# Designing a minibinder for a Pseudomonas DUF1652 protein

The target is a DUF1652 domain-containing protein from Pseudomonas.

Target sequence: MFLSALELRNIIESSFLPKRCQCTLSPDLHMTVKVFGDHETDRVDLVVTGIDAASLNGCREINDLIAELRYDLANPPDSQSSRPRIRAH

Starting binder sequence: SEEEENMRFLRELYLAIPSTEFFIYMHIAVKIQRLLREGREEEVRRNVSPGLMEDLIRVMRRYRRKVPRRLRRQFDEILRSAEELYERMLQ

Computed backbone of the complex, before any changes:
């Protein structure tokens, strides 16, 4: 998909409103998404790293990512118990 | 700037119609319109399939009645640009 880093960030961050969300995209197209807790500005409810932004080629791929992030937010991964963070199509 | 105006338009649309699917398609549609106005149709065609265009137009038409009146003219211009490109792609 030809969306810029700014466009991708805006889509992802806006999808979690009113929760504060920070989406960062590195020059090598690895993306990190942090979703913060309500009212407590420093508490992080979800962190997902290593997202391959180059694979976000269309609306389905972006929408699937957002759905996966929302699922993880509602079902937080245990830091001691690994779940694959691999993006599935 | 045009980029800032487009981002404001998109945010106002999302506030009125908080659908992630619609929001994603509108980002794509706004970018398509901008690139077409810049004469960059070949770049659009390399990145956007006819199937994606069909889905985008279908979604835009579905949500049109919910678009606030103050945004409707700009929304319709974007939709028209997408429809015209899609017709050319089918030729």
């Amino acid at each position: 998909m030809f969306l810029s880093a700014l466009e991708l960030r805006n889509i992802i961050e806006s999808s979690f409103l009113p929760k504060r969300c920070q989406c960062t995209l590195s020059p090598d197209l690895h993306m990190t998404v942090k979703v913060f807790g309500d009212h407590e500005t420093d508490r992080v409810d979800l962190v997902v790293t290593g997202i391959d932004a180059a694979s976000l080629n269309g609306c389905r791929e972006i929408n699937d990512l957002i759905a996966e992030l929302r699922y993880d937010l509602a079902n937080p991964p245990d830091s001691q118990s690994s779940r694959p963070r691999i993006r599935a199509h | 700037s045009e980029e800032e105006e487009n981002m404001r338009f998109l945010r106002e649309l999302y506030l009125a119609i908080p659908s992630t699917e619609f929001f994603i398609y509108m980002h794509i549609a706004v970018k398509i319109q901008r690139l077409l106005r810049e004469g960059r149709e070949e770049e659009v065609r390399r990145n956007v399939s006819p199937g994606l265009m069909e889905d985008l137009i279908r979604v835009m038409r579905r949500y049109r009645r919910k678009v606030p009146r103050r945004l409707r003219r700009q929304f319709d211009e974007i939709l028209r640009s997408a429809e015209e490109l899609y017709e050319r792609m089918l030729q």

Every structure and outcome here is a computed prediction, untested by experiment.

## The first two binder helices

How do R11L, Y14P and K31R together alter the way the binder recognises the target? Predicted recognition worsens. Binder Lys31 hydrogen bonds to the backbone of target Phe2, rests against that residue and forms a salt bridge with target Glu7, and arginine keeps all of this. Binder position 11 has no lasting contact either way. Pro14 gives up tyrosine's faint contacts with target Ser14, Ser15 and Arg70, and binder Met7 leaves target Asn10. Proline may disturb the first helix, though this trial cannot single it out.

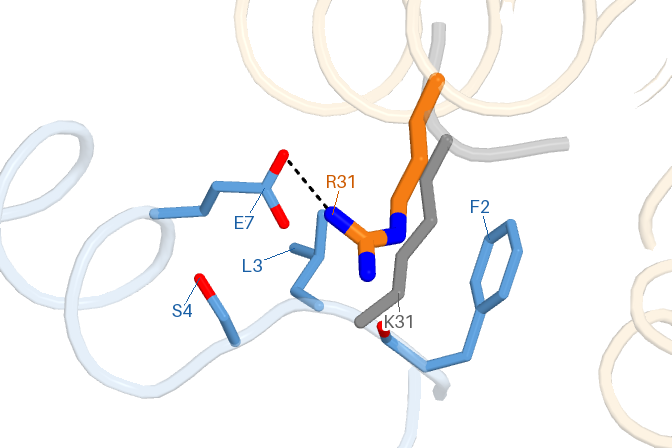
K31R beside target Phe2 and Glu7, with the old side chain in gray, the new one in orange and target residues in blue. Throughout, dashed lines are the polar contacts of just the one model drawn; the discussion ignores those that don't recur across predictions.

What would you anticipate from M7P, Y14F and T20G? A steep decline in predicted binding, with no reliable placement of the binder. In the parent sequence, Met7 lies against target Asn10, Tyr14 skims the surface, and Thr20 meets target Ile66 and hydrogen bonds to target Arg70. Proline and glycine both tend to destabilise helices, so the changes may cost structure as well as contacts.

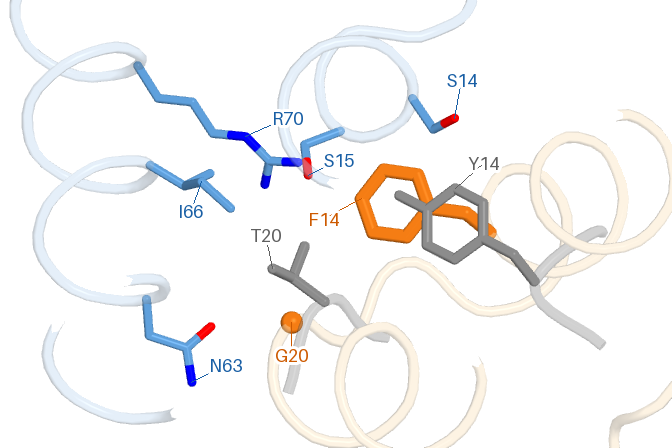
T20G and Y14F with target Ser14, Ser15, Ile66 and Arg70.

Is E3R worth making? Not for binding, which is expected to stay about the same. Neither glutamate nor arginine at binder position 3 holds a contact with the target, which probably explains why reversing the charge matters so little. The change is not kept.

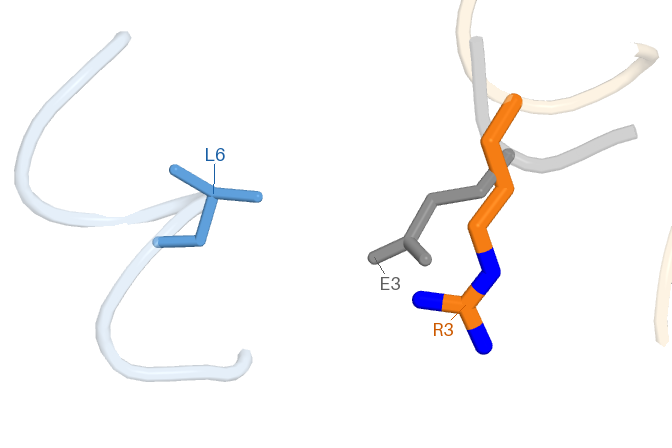
E3R near target Leu6.

## The second helix and its neighbours

What happens to predicted affinity with I24V, Y25F and V48M? It falls. The shorter Val24 keeps isoleucine's contacts with target Cys59, Ile62 and Asn63 but no longer reaches target Ile11. Phe25 lies against target Cys59 as tyrosine does, and binder Ile28 joins it there. In a binder loop, Met48 loses valine's contact with target Phe2. Poorer hydrophobic packing is a plausible cause, but no single change can be blamed.

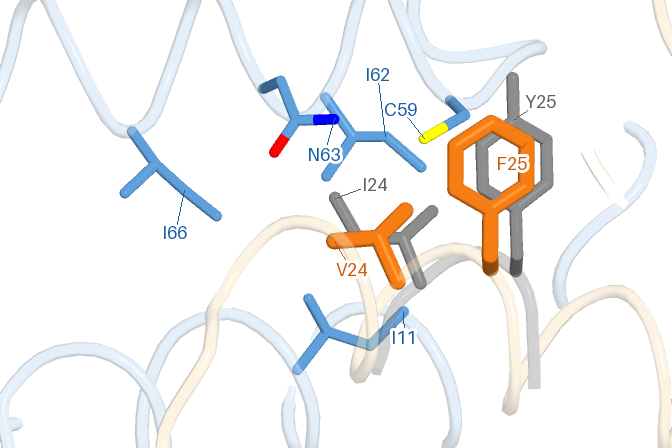
I24V and Y25F with target Ile11, Cys59, Ile62 and Asn63.

How does recognition respond to E21D, I28V and K31M? It is predicted to worsen sharply, and no dependable complex emerges. In the parent sequence, Glu21 only grazes target Cys59 and Asn63, while Ile28 sits against target Phe2 and Leu3. Both side chains get shorter. Methionine at binder position 31 is roughly as long as lysine but lacks its charged amine, so it cannot supply the same salt bridge or hydrogen bond.

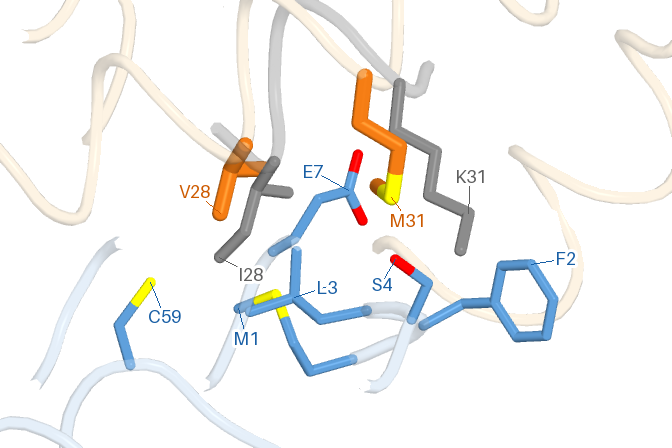
K31M and I28V with target Phe2, Leu3, Glu7 and Cys59.

If you tried K31A alone, what would you expect? A large decline in modelled binding, again without a trustworthy pose. Alanine has neither the reach to cover target Phe2 nor an amine to engage that residue's backbone and target Glu7. This trial isolates binder Lys31 and suggests that it anchors the interface.

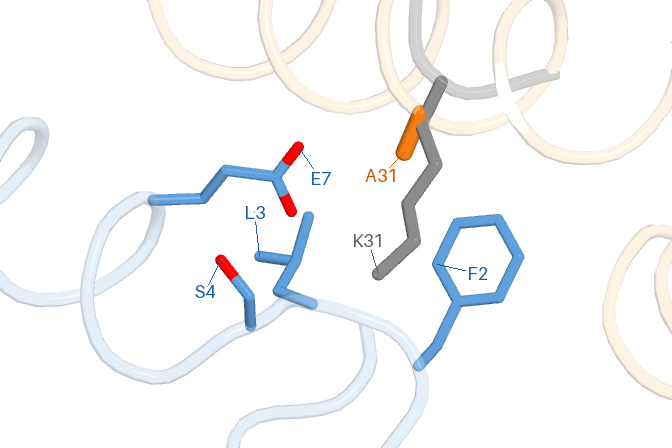
K31A with target Phe2, Leu3, Ser4 and Glu7.

Are T20K, Y25V and L35W worth a try? Probably not, as binding is predicted to fall a long way. In the parent sequence, Thr20 contacts target Ile66 and Arg70, Tyr25 meets target Cys59, and Leu35 meets target Phe2. Lysine might repel Arg70, valine might fall short of Cys59, and tryptophan might crowd Phe2. The new pose is too uncertain to tell these possibilities apart.

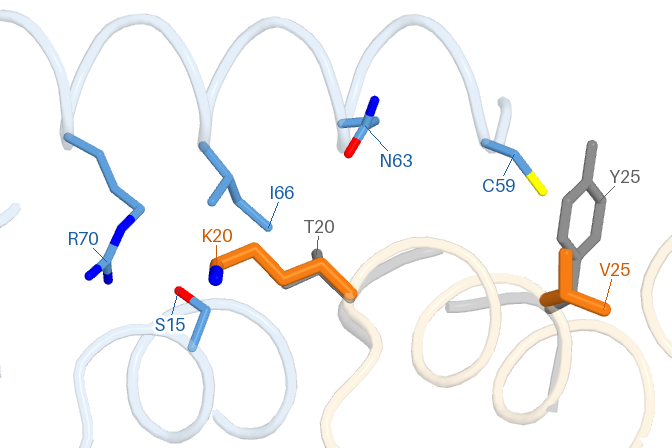
T20K and Y25V with target Cys59, Ile66 and Arg70.

## Around target Ser14 and Ser15, and the periphery

Where does predicted affinity go with E3Q, Y14F and E21Q? It holds steady. Gln3 now brushes target Leu6, Phe14 trades tyrosine's glancing contacts for packing against target Ser15, and Gln21 remains marginal beside target Cys59. Elsewhere, binder Arg11, Thr20 and Lys31 gain packing against target Leu17, Asn63 and Glu7 respectively, while binder Ile24 and His27 lose theirs with target Ile11 and Glu7. Gains and losses may cancel, and the starting design remains the parent sequence.

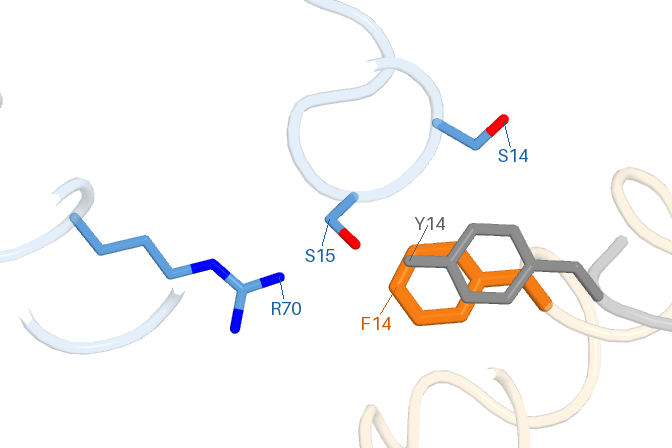
Y14F with target Ser14, Ser15 and Arg70.

What do Y14F, T20Q and Y63W do to recognition? It is predicted to improve, and all three changes enter the parent sequence. Phe14 settles against target Ser14, which tyrosine only grazes. Gln20 keeps threonine's contact with target Ile66, but hydrogen bonds to target Ser15 in place of Arg70. Binder position 63, on the fourth helix, makes no lasting target contact before or after. A better fit around the two serines could explain the gain, although the credit cannot be divided.

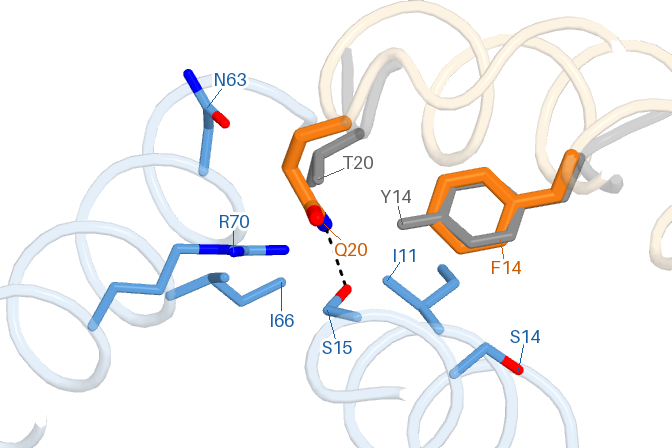
T20Q and Y14F with target Ser14, Ser15, Ile66 and Arg70.

What outcome would you anticipate for R37K? Essentially no change in predicted binding. The swap preserves a positive charge at a binder position where neither side chain engages the target, and the parent sequence keeps Arg37.

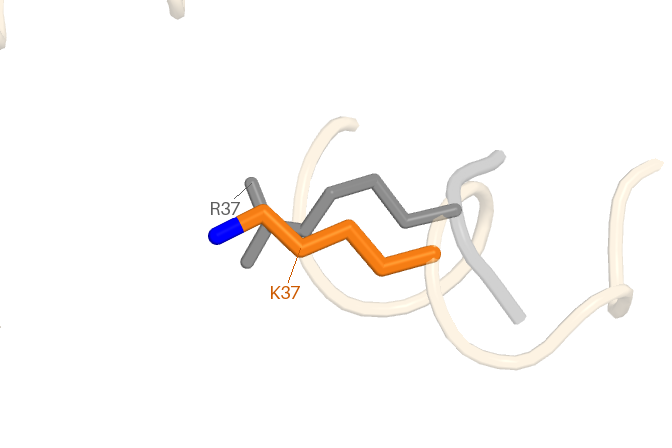
R37K, with no target residue near enough to be drawn.

## Along the binding face of the second helix

Is it worth combining F14L, F23Y and K31E? Probably not, since predicted binding drops heavily and the binder cannot be placed with confidence. In the parent sequence, Phe14 meets target Ser14, and Phe23 covers target Ile11 and Ser14. Either change could matter, but K31E is the natural suspect given the alanine result. It puts a negative charge where lysine pairs with the negatively charged target Glu7.

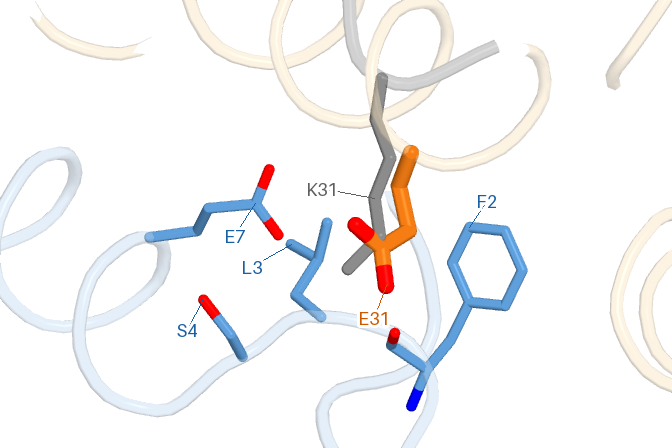
K31E with target Phe2, Leu3, Ser4 and Glu7.

How does predicted affinity change with Q20G? It falls sharply. Binder Gln20 hydrogen bonds to target Ser15 and leans on target Ile66, whereas glycine manages only a faint contact with target Asn63. Binder His27 also loses its packing against target Glu7. In this parent sequence, nothing appears to make up for the missing side chain.

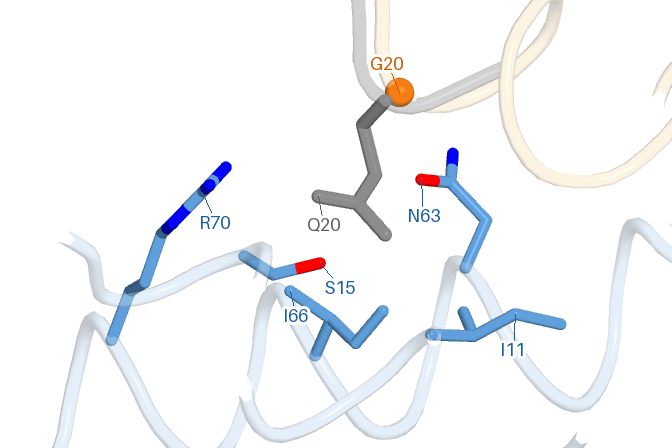
Q20G with target Ser15, Asn63, Ile66 and Arg70.

How does I32W affect recognition of the target? Modelled recognition becomes much worse. Trp32 contacts target Phe2 as isoleucine does, but other binder residues lose their partners: Leu35 leaves Phe2, Ile28 leaves target Leu3, and Ile24 leaves target Ile11. The bulky ring probably disrupts a cluster of smaller side chains that already fit around Phe2.

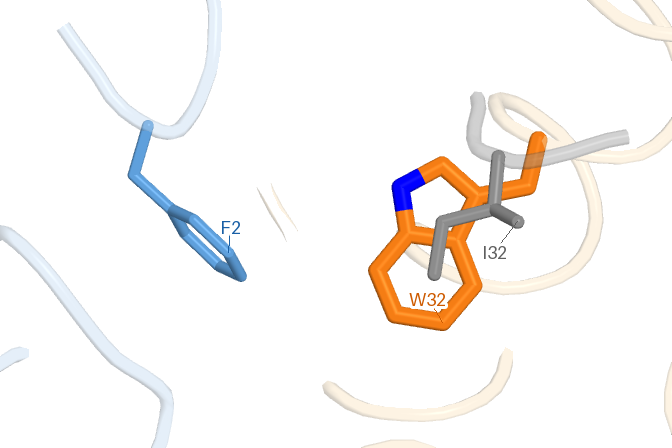
I32W beside target Phe2.

Is F23I worth making? Probably, yes. A gain in binding is predicted, and Ile23 joins the parent sequence. It keeps phenylalanine's contact with target Ser14 but loses the one with target Ile11, as does binder Ile24. Binder His27 leaves target Glu7 and swaps its hydrogen bond to target Asn10 for packing. Meanwhile, binder Arg11 and Leu15 gain contacts with Leu17 and Pro18 in a target loop. The smaller side chain may let the first helix settle closer to that loop.

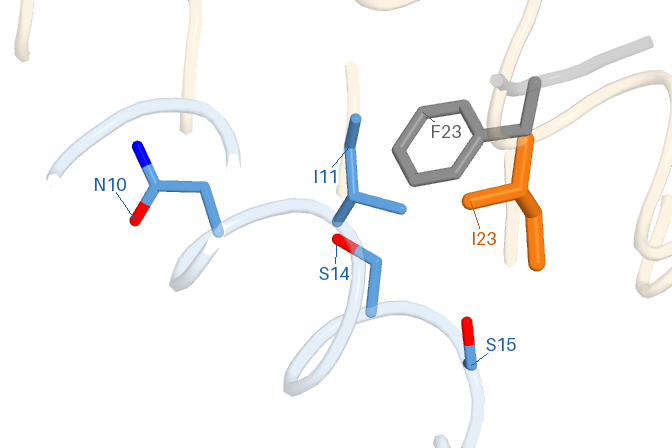
F23I with target Asn10, Ile11, Ser14 and Ser15.

## Opposite target Asn63 and Arg70

With Ile23 in the binder, what does Q20G do to predicted affinity? It rises, and Gly20 is carried forward. Glutamine's hydrogen bonds to target Ser15 and Arg70 and its packing against target Ile66 give way to light contacts with target Asn63, Ile66 and Arg70. However, the backbone of binder Pro18 now hydrogen bonds to Arg70, and binder Ile23 gains contacts with target Ile11 and Ser15.

The same change is strongly unfavourable in the earlier trial, and the two parent sequences differ only at position 23. Perhaps removing the side chain allows a closer approach only once the bulky Phe23 is gone.

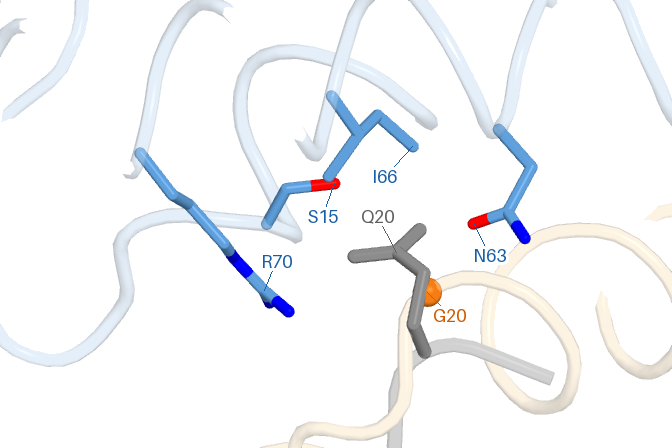
Q20G with target Ser15, Asn63, Ile66 and Arg70.

What would you expect from E21K, I23L and I24L? A large decline in computed binding. Lys21 rests against target Asn63 but lacks the backbone hydrogen bond that Glu21 makes to it. Leu23 keeps isoleucine's partners, while Leu24 holds target Cys59 and Ile62 and loses target Asn63 and Ile66. Binder Phe14 gains target Ser15, but binder Pro18 loses its bond to target Arg70, and binder His27 no longer lies against target Asn10. The altered charge or branching may shift the helix, though the trial does not separate them.

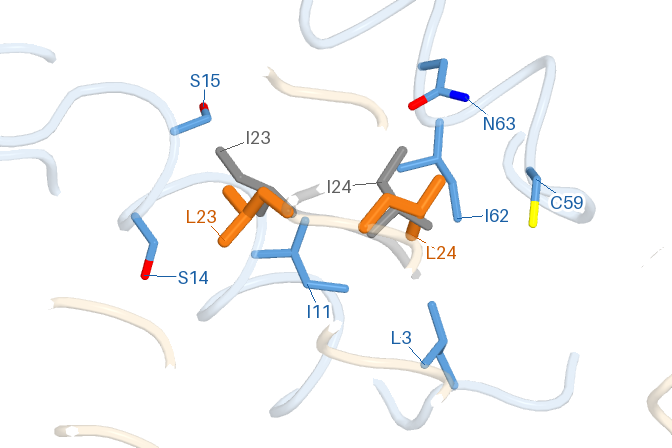
I24L and I23L with target Ile11, Ser14, Cys59, Ile62 and Asn63.

How does P18W alter recognition? It is predicted to worsen, so the binder keeps Pro18. The backbone hydrogen bond to target Arg70 is present with either residue, and the contacts do not explain the result. One possibility is that proline's rigidity helps hold this binder loop in shape.

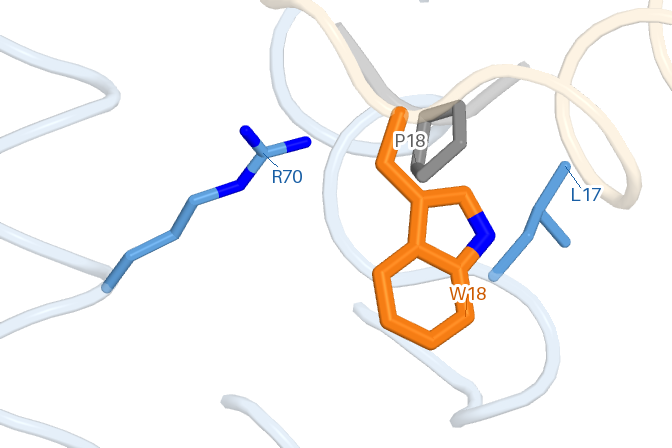
P18W with target Leu17 and Arg70.

## The interface as a whole

The best design carries Y14F, T20G, F23I and Y63W. It has a confidently modelled interface and is predicted to bind far better than the starting design.

Final binder sequence: SEEEENMRFLRELFLAIPSGEFIIYMHIAVKIQRLLREGREEEVRRNVSPGLMEDLIRVMRRWRRKVPRRLRRQFDEILRSAEELYERMLQ

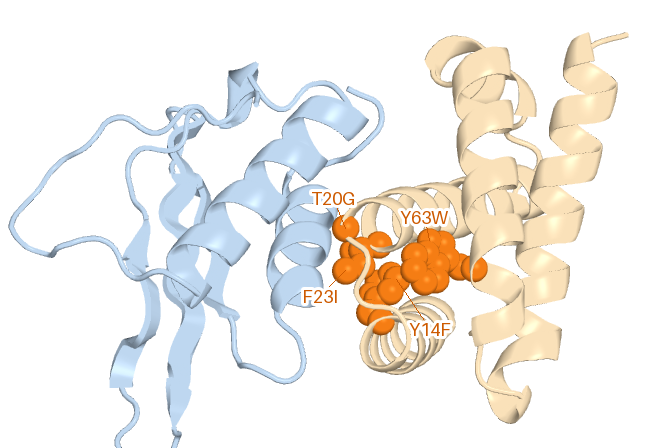
The final complex, with the target in pale blue, the binder in pale orange and side chains that differ from the start as orange spheres.

The predictions favor a binder that surrounds target Phe2 and offers a positive charge to target Glu7. Binder Lys31 serves both purposes, and every trial that removes its charge fares far worse. Arginine preserves its contacts, but appears only in a combination that loses ground. In the final design, binder Arg34 also pairs with Glu7, while binder Ile28, Ile32, Leu35, Asn47 and Val48 gather around Phe2. Medium-sized, mostly aliphatic side chains seem to suit this patch, and tryptophan at position 32 is one to avoid.

Across the target's helices, the predictions favor isoleucine at binder positions 23 and 24, the first against target Ile11, Ser14 and Ser15 and the second against target Cys59, Ile62, Asn63 and Ile66. Binder Tyr25 covers Cys59, and binder His27 contacts target Asn10 and Ile11 while hydrogen bonding to Ser14. The binder's first helix extends the interface through Met7, Arg11, Phe14 and Leu15, and both combinations that put proline into it do worse.

Near target Asn63 and Arg70, the favored design makes hydrogen bonds through the backbone of binder Glu21 and Pro18, with proline preferred to tryptophan. Binder positions 20 and 23 are best chosen together: predicted binding favors Gln20 over glycine alongside Phe23, but Gly20 over glutamine alongside Ile23.